# Mutating a minibinder against a bacterial Holliday junction resolvase

Target, the resolvase: MNPQKNKGDKAEREVAALLSELTGKTVRRKLGAGRTDDTGDIEGIPNFAIQVADWKDKSAACLQKPIEAEDQRENLGVDHAATFVRFRGGRYRVVLTPEQFIRLVNG

Starting binder, 85 residues: GPVRKLPPFRYLSQKFGEVEVFSLVDGDHFVLWLDKGDRAIAQGDVTGDDLSVVLAPEYADDAALRADVEAIFREAARRLREELA

Folding the sequences together gives this model.
């Protein structure tokens, strides 16, 4: 049993539900076998690769995960990447590199 | 239209014992998640009598679990329709 995988599973469901409520459209986890490359954790937000992280070390997650999300963006062939980091109480913050942020501004 | 998250339902899985089904309601379409504790077991989509189930990759070829999950999701959908009617 991998406790970090279990925490990741719960966080992905939480973010899918949160985004579904916020957008009024169905947003799902990328569960099951699908692509062989990594395209992120969330399906249903157009033009985004979305990664979800629930690491104990929030600083490390904020520094490292947006870089992985950029690789996912490239694999998926979309313009934007974003990382949802879970903080205490199930509070999510969207973390972007400055470059990812500027792509949204110019987008 | 609005998508609503509801409190989870509890069921007994033959393989996992007590599990939870989380749901999103988007009109007549339901998205269902079956979890054991924090671990994802399956995701489903239900519209009317049409049910589609995706199992987590580690269970992808487990036909008995698929049948168990399908039964649980059909019952969860039936319950949702009654509560939302």
């Amino acid at each position: 049993m991998n406790p970090q995988k279990n925490k990741g599973d719960k966080a992905e469901r939480e973010v899918a539900a949160l985004l579904s409520e916020l957008t009024g459209k169905t947003v799902r986890r990328k569960l099951g076998a699908g692509r062989t490359d990594d395209t992120g954790d969330i399906e249903g937000i157009p033009n985004f690769a979305i990664q979800v992280a629930d690491w104990k070390d929030k600083s490390a997650a904020c520094l490292q995960k947006p870089i992985e999300a950029e690789d996912q963006r490239e694999n998926l062939g979309v313009d934007h990447a974003a990382t949802f980091v879970r903080f205490r109480g199930g509070r999510y913050r969207v973390v972007l590199t400055p470059e990812q942020f500027i792509r949204l501004v110019n987008g | 239209g609005p998508v609503r998250k509801l409190p989870p339902f509890r069921y007994l899985s033959q393989k996992f014992g007590e599990v939870e089904v989380f749901s999103l309601v988007d009109g007549d379409h339901f998205v269902l998640w079956l979890d054991k504790g924090d671990r994802a077991i399956a995701q489903g989509d239900v519209t009317g009598d049409d049910l589609s189930v995706v199992l987590a990759p580690e269970y992808a070829d487990d036909a008995a679990l698929r049948a168990d999950v399908e039964a649980i999701f059909r019952e969860a959908a039936r319950r949702l329709r009654e509560e939302l009617a």

The site on the target had a helical part (K5, N6, D9, K10, R13, A16, A17, S20, E21) and a loop part (G24 through R29, L31, G32). The binder faced it with several strands and their loops. All structures and binding changes below came from a computational model of the interface, and none was measured.

## Design 1: D38Y+Q43H

Binder loop residue D38 rested against target N6 and K10, while Q43, on strand 5, touched R28 and hydrogen-bonded to the R29 backbone. The pair was predicted to be strongly deleterious. No reliable pose emerged, and the effect could not be assigned to either mutation.

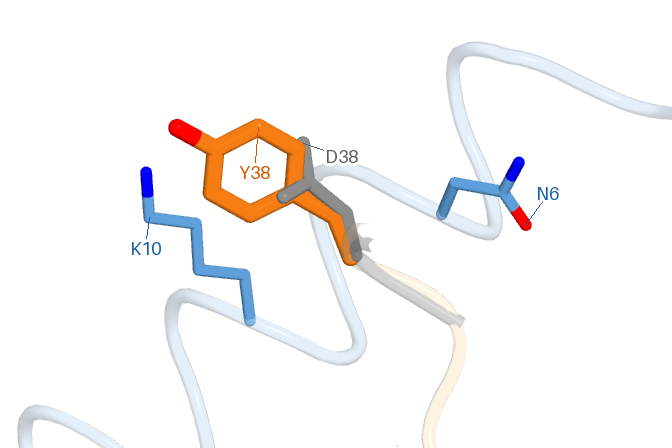
D38Y laid onto the earlier pose near target N6 and K10, with the old side chain gray, the new one orange and target residues blue. Throughout, dashed lines are the polar contacts of just the one model drawn; the text follows the consensus of the predictions, so the two can differ.

## Design 2: A40I+D45N

On binder strand 5, A40 sat against target D9 and hydrogen-bonded to it through the backbone, and D45 formed a salt bridge with R28. This design was predicted to bind far worse, with its placement uncertain. Added bulk at 40 or lost charge at 45 could have been responsible.

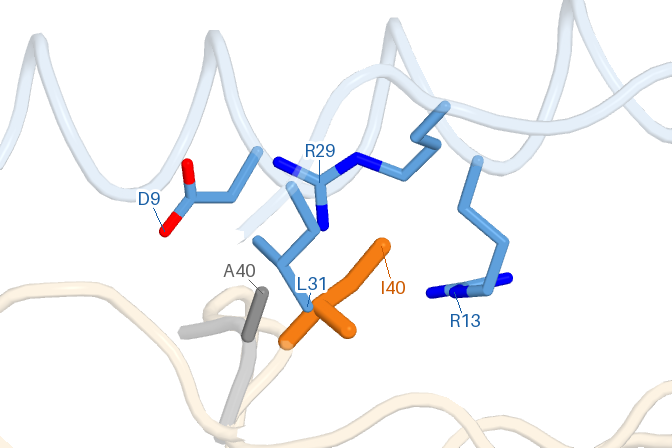
A40I laid onto the earlier pose, with target D9, R13, R29 and L31.

## Design 3: G1H+V3W

At the binder's N-terminus, G1 grazed target G24, and V3 nestled against S20, G24 and K25. Together the mutations were predicted to destabilize the complex severely. The model found no convincing arrangement, perhaps because the larger side chains did not fit against the target loop.

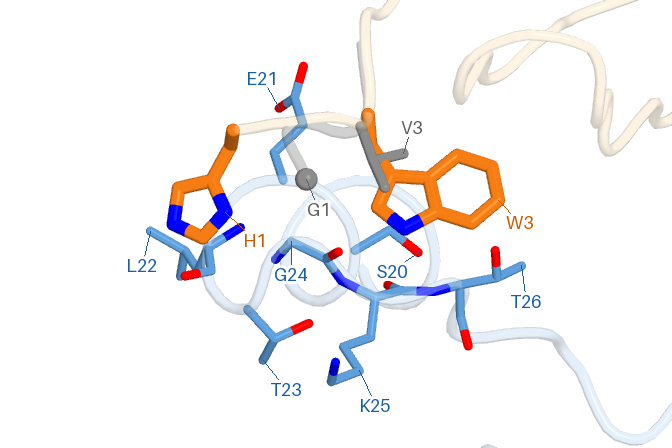
G1H+V3W laid onto the earlier pose, beside target S20 through T26.

## Design 4: A40W

Binder A40, the small residue against target D9, was now changed alone. Tryptophan was predicted to be highly deleterious and gave no dependable pose. Since the backbone here came within hydrogen-bonding distance of the target, there was probably little room for a large side chain, which would also fit the A40I result.

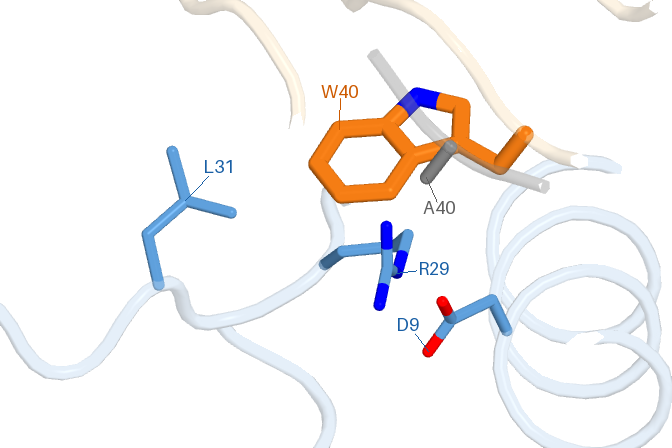
A40W with target D9, R29 and L31.

## Design 5: W33Y+G37E

W33, on binder strand 4, lay against target R13 and A16, while loop residue G37 had no consistent contact. The combination was predicted to bind better and became the current lead.

Y33 kept R13, added R29 and hydrogen-bonded to the R29 backbone, and the E37 backbone bonded to N6. Binder D35 gained a salt bridge with R29, D38 gained one with R13, and Q43 made another hydrogen bond to R29. Binder V31 eased off T26, and Q43 left R28. The richer polar network around the arginines plausibly explained the gain, though neither mutation was tested alone.

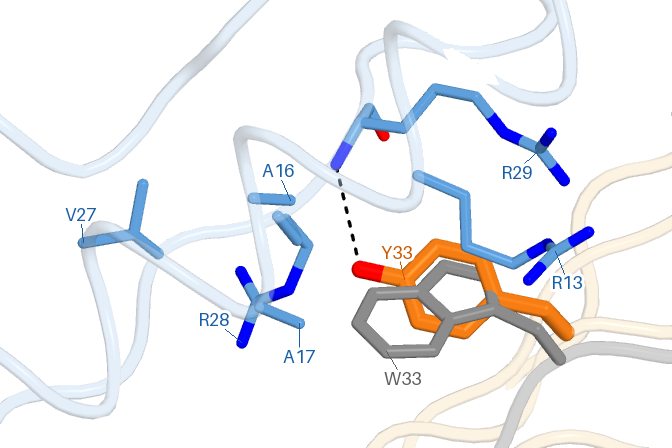
W33Y with target R13, A16, R28 and R29.

## Design 6: K5M

The binder's K5, on strand 1, only brushed target A17 and E21. Methionine was predicted to stabilize the complex, so the current lead now carried K5M+W33Y+G37E. M5 settled onto A17 and made a backbone hydrogen bond to E21, while binder L24 shifted from A17 to S20. An uncharged, hydrophobic side chain likely covered the alanine better than lysine had.

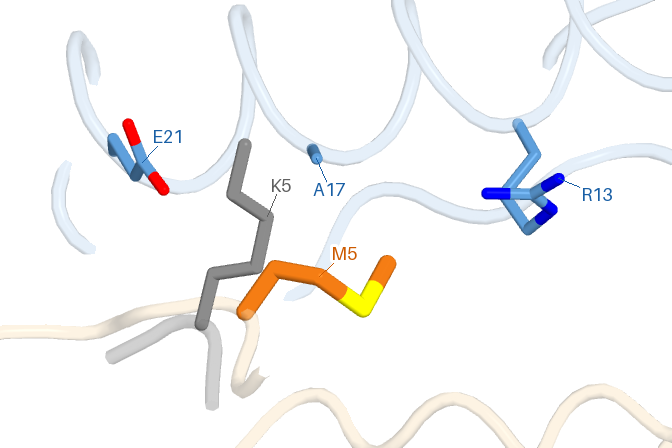
K5M with target R13, A17 and E21.

## Design 7: Y33G+D45E

Binder Y33 contacted target R13 and R29, and D45 paired with R28. Changing both was predicted to be very deleterious. E45 kept the salt bridge, but G33 made no lasting contact, and the bonds from binder D35 and Q43 to R29 and from E37 to N6 disappeared. Losing the ring was the likelier cause, although it was not isolated.

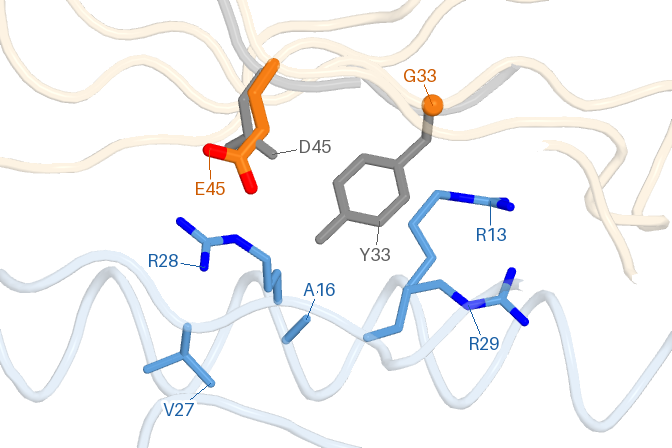
Y33G+D45E with target R13, R28 and R29.

## Design 8: V31Y+D38Q

V31, on binder strand 4, lightly touched target T26 and R28. D38 lay against N6 and K10 and now also paired with R13. The variant was predicted to bind much worse and could not be placed with confidence. Glutamine cannot form that salt bridge, but the tyrosine may also have contributed.

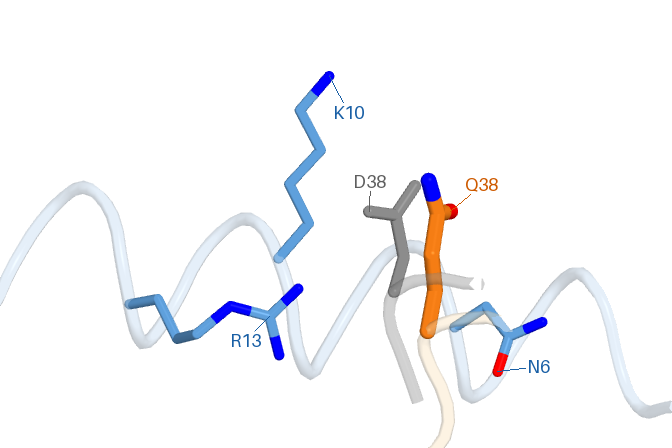
D38Q with target N6, K10 and R13.

## Design 9: R4E+D38L

Binder R4, on strand 1, skimmed target E21, while D38 sat among N6, K10 and R13. These mutations were predicted to destabilize the complex greatly, leaving the pose unresolved. Either was suspect, since one put an acid near E21 and the other removed an acid from a basic patch.

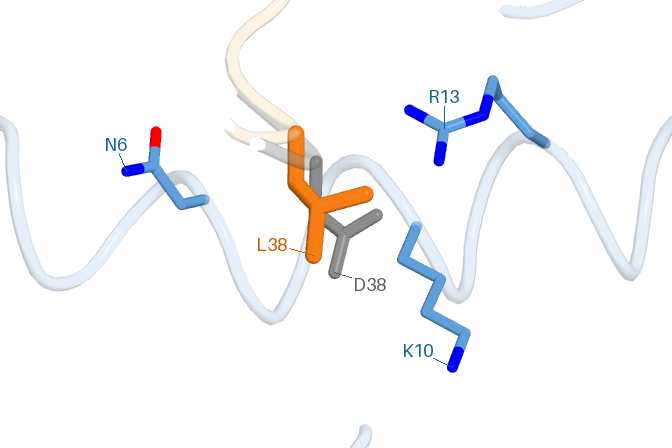
D38L with target N6, K10 and R13.

## Design 10: L24A

L24, on binder strand 3, leaned on target S20. Shortening it was predicted to be strongly deleterious. A24 no longer reached the target, and binder V3 slid from G24 and K25 toward A17 and E21. Binder D26 lost its hydrogen bond to T26, and D35 ended up near the like-charged D9. The leucine's bulk apparently helped hold the surrounding contacts in register.

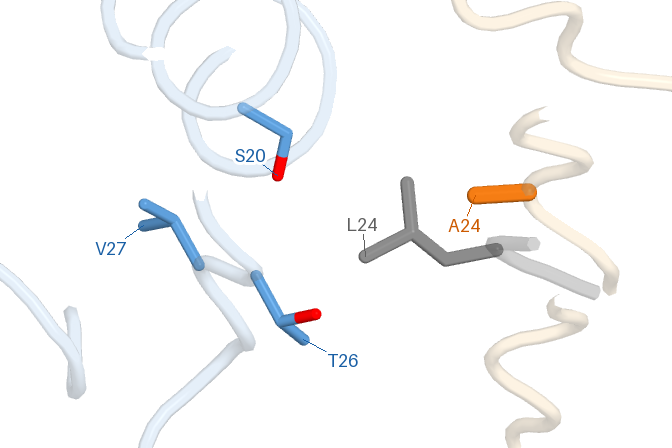
L24A with target S20, T26 and V27.

## Design 11: Q43L

Binder Q43 made hydrogen bonds to target R29, including its backbone, and touched L31. With leucine, the design was predicted to bind far worse, and no trustworthy pose remained. Leucine is similar in size but has no polar group, so the lost hydrogen bonds were the probable cause.

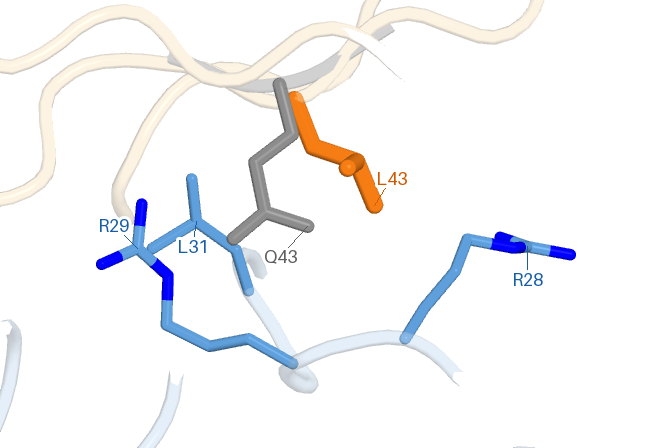
Q43L laid onto the earlier pose, with target R28, R29 and L31.

## Design 12: D38L

Here the mutation of binder D38, next to target N6, K10 and R13, was made without R4E. It was predicted to be severely deleterious by itself, again without a clear binding mode. Tyrosine, glutamine and leucine all removed the negative charge, suggesting that this patch needed an acid.

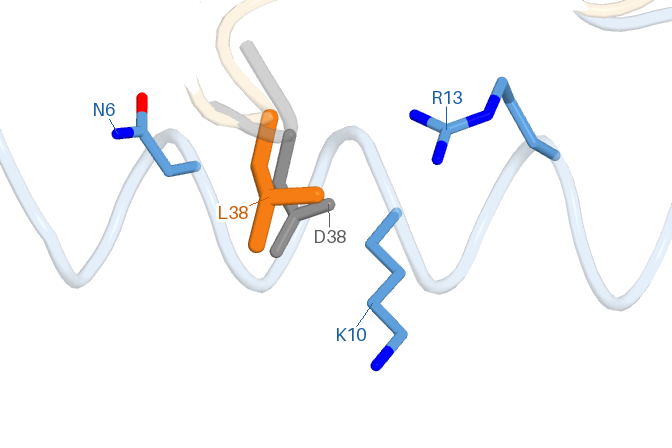
D38L with target N6, K10 and R13.

## Design 13: M5W

Binder M5 covered target A17 and bonded to E21 through its backbone. Tryptophan was predicted to be about neutral, so the current lead kept methionine. W5 retained A17, reached R28 and hydrogen-bonded to S20 and the V27 backbone. However, binder V3 and L24 lost S20, and Y33 traded R13 for R28. The gains and losses seemed to cancel.

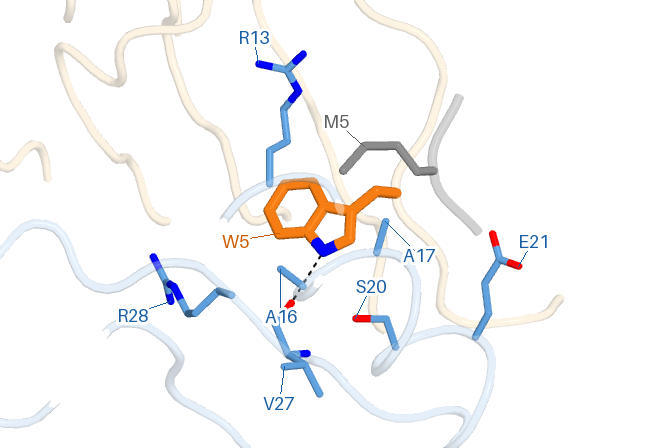
M5W with target A17, S20, E21, V27 and R28.

## Design 14: Y33Q+R39W

Binder Y33 lay against target R13 and R29, and R39, on strand 5, touched N6. The pair was predicted to destabilize the complex markedly, and its geometry was uncertain. As with Y33G, the aromatic ring was gone, but the bulky W39 offered another explanation.

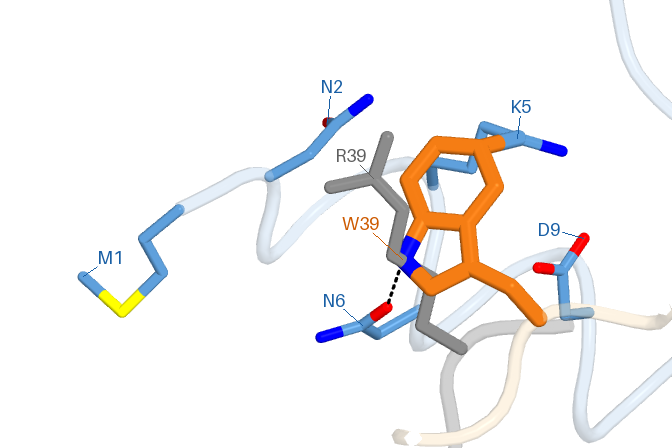
R39W with target M1, N2, K5, N6 and D9.

## Design 15: V3E+D45E

Binder V3 sat against target S20, G24 and K25, and D45 paired with R28. This design was predicted to bind much worse, with no credible pose. E45 had kept its salt bridge in design 7, which tentatively pointed to the charge introduced at V3's nonpolar contact.

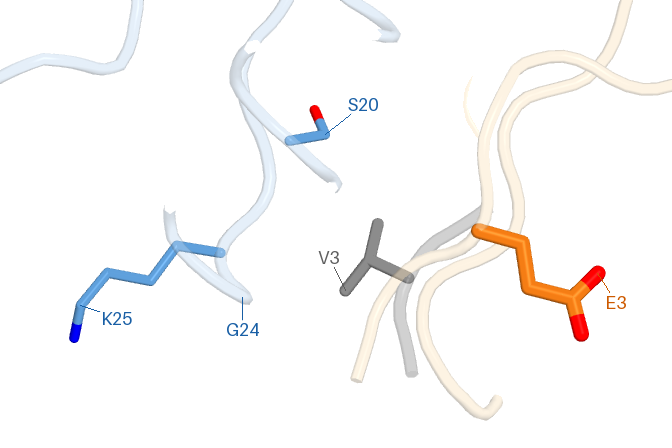
V3E with target S20, G24 and K25.

## Design 16: Q43R

Binder Q43, the hydrogen-bonding partner of target R29, became arginine. The mutation was predicted to be deleterious, though less so than leucine. R43 bonded to the R29 and K30 backbones and formed a salt bridge with the target's E43, but it also pressed against the positive R28. Binder A40 gained contact with R29, and P57 lost G32. Charge repulsion may have outweighed the new bonds.

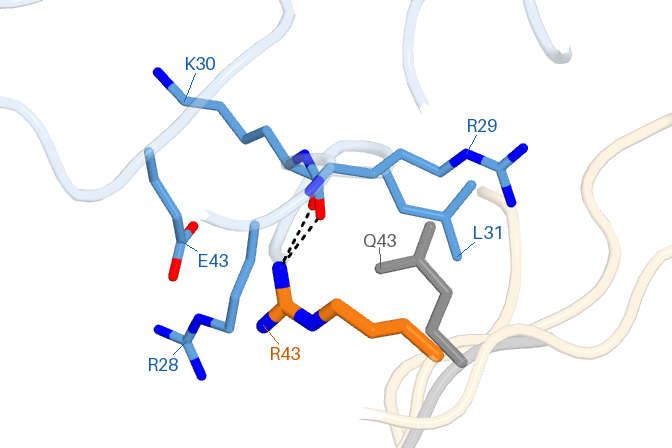
Q43R with target R28, R29, K30, L31 and E43.

## What the predictions favored

The best design was K5M+W33Y+G37E, which had a confidently modelled interface and was predicted to bind far better than the starting binder.

Final sequence: GPVRMLPPFRYLSQKFGEVEVFSLVDGDHFVLYLDKEDRAIAQGDVTGDDLSVVLAPEYADDAALRADVEAIFREAARRLREELA

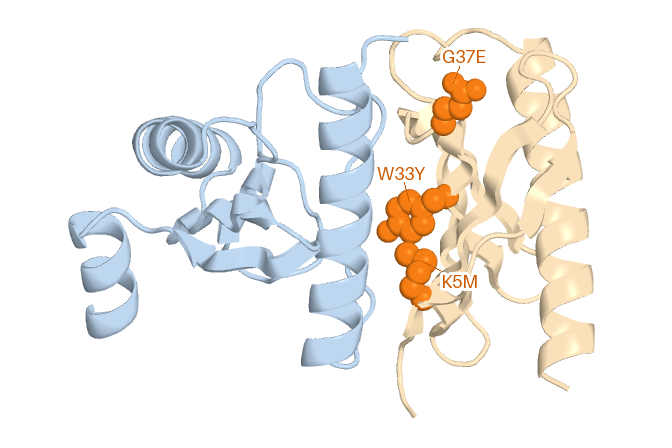
The final complex, with the target pale blue, the binder pale orange and the changed side chains as orange spheres.

Around the target's basic residues, the predictions favored acids and neutral hydrogen-bonding groups. Binder D38 faced K10 and R13, D35 bridged R13 and R29, and D45 paired with R28, although only D38 was changed alone. Position 43 did best as glutamine. Position 33 appeared to suit an aromatic ring, with tyrosine also bonding to the R29 backbone, though its benefit was never separated from G37E.

Along target A17, S20 and the adjoining loop, the predictions favored hydrophobic binder residues: methionine or tryptophan at 5, leucine at 24 and, less certainly, valine at 3. Position 40 did best staying small against target D9.

The clearest things to avoid were bulk at binder position 40, loss of the acid at 38, a shortened side chain at 24, and a nonpolar or positive residue at 43.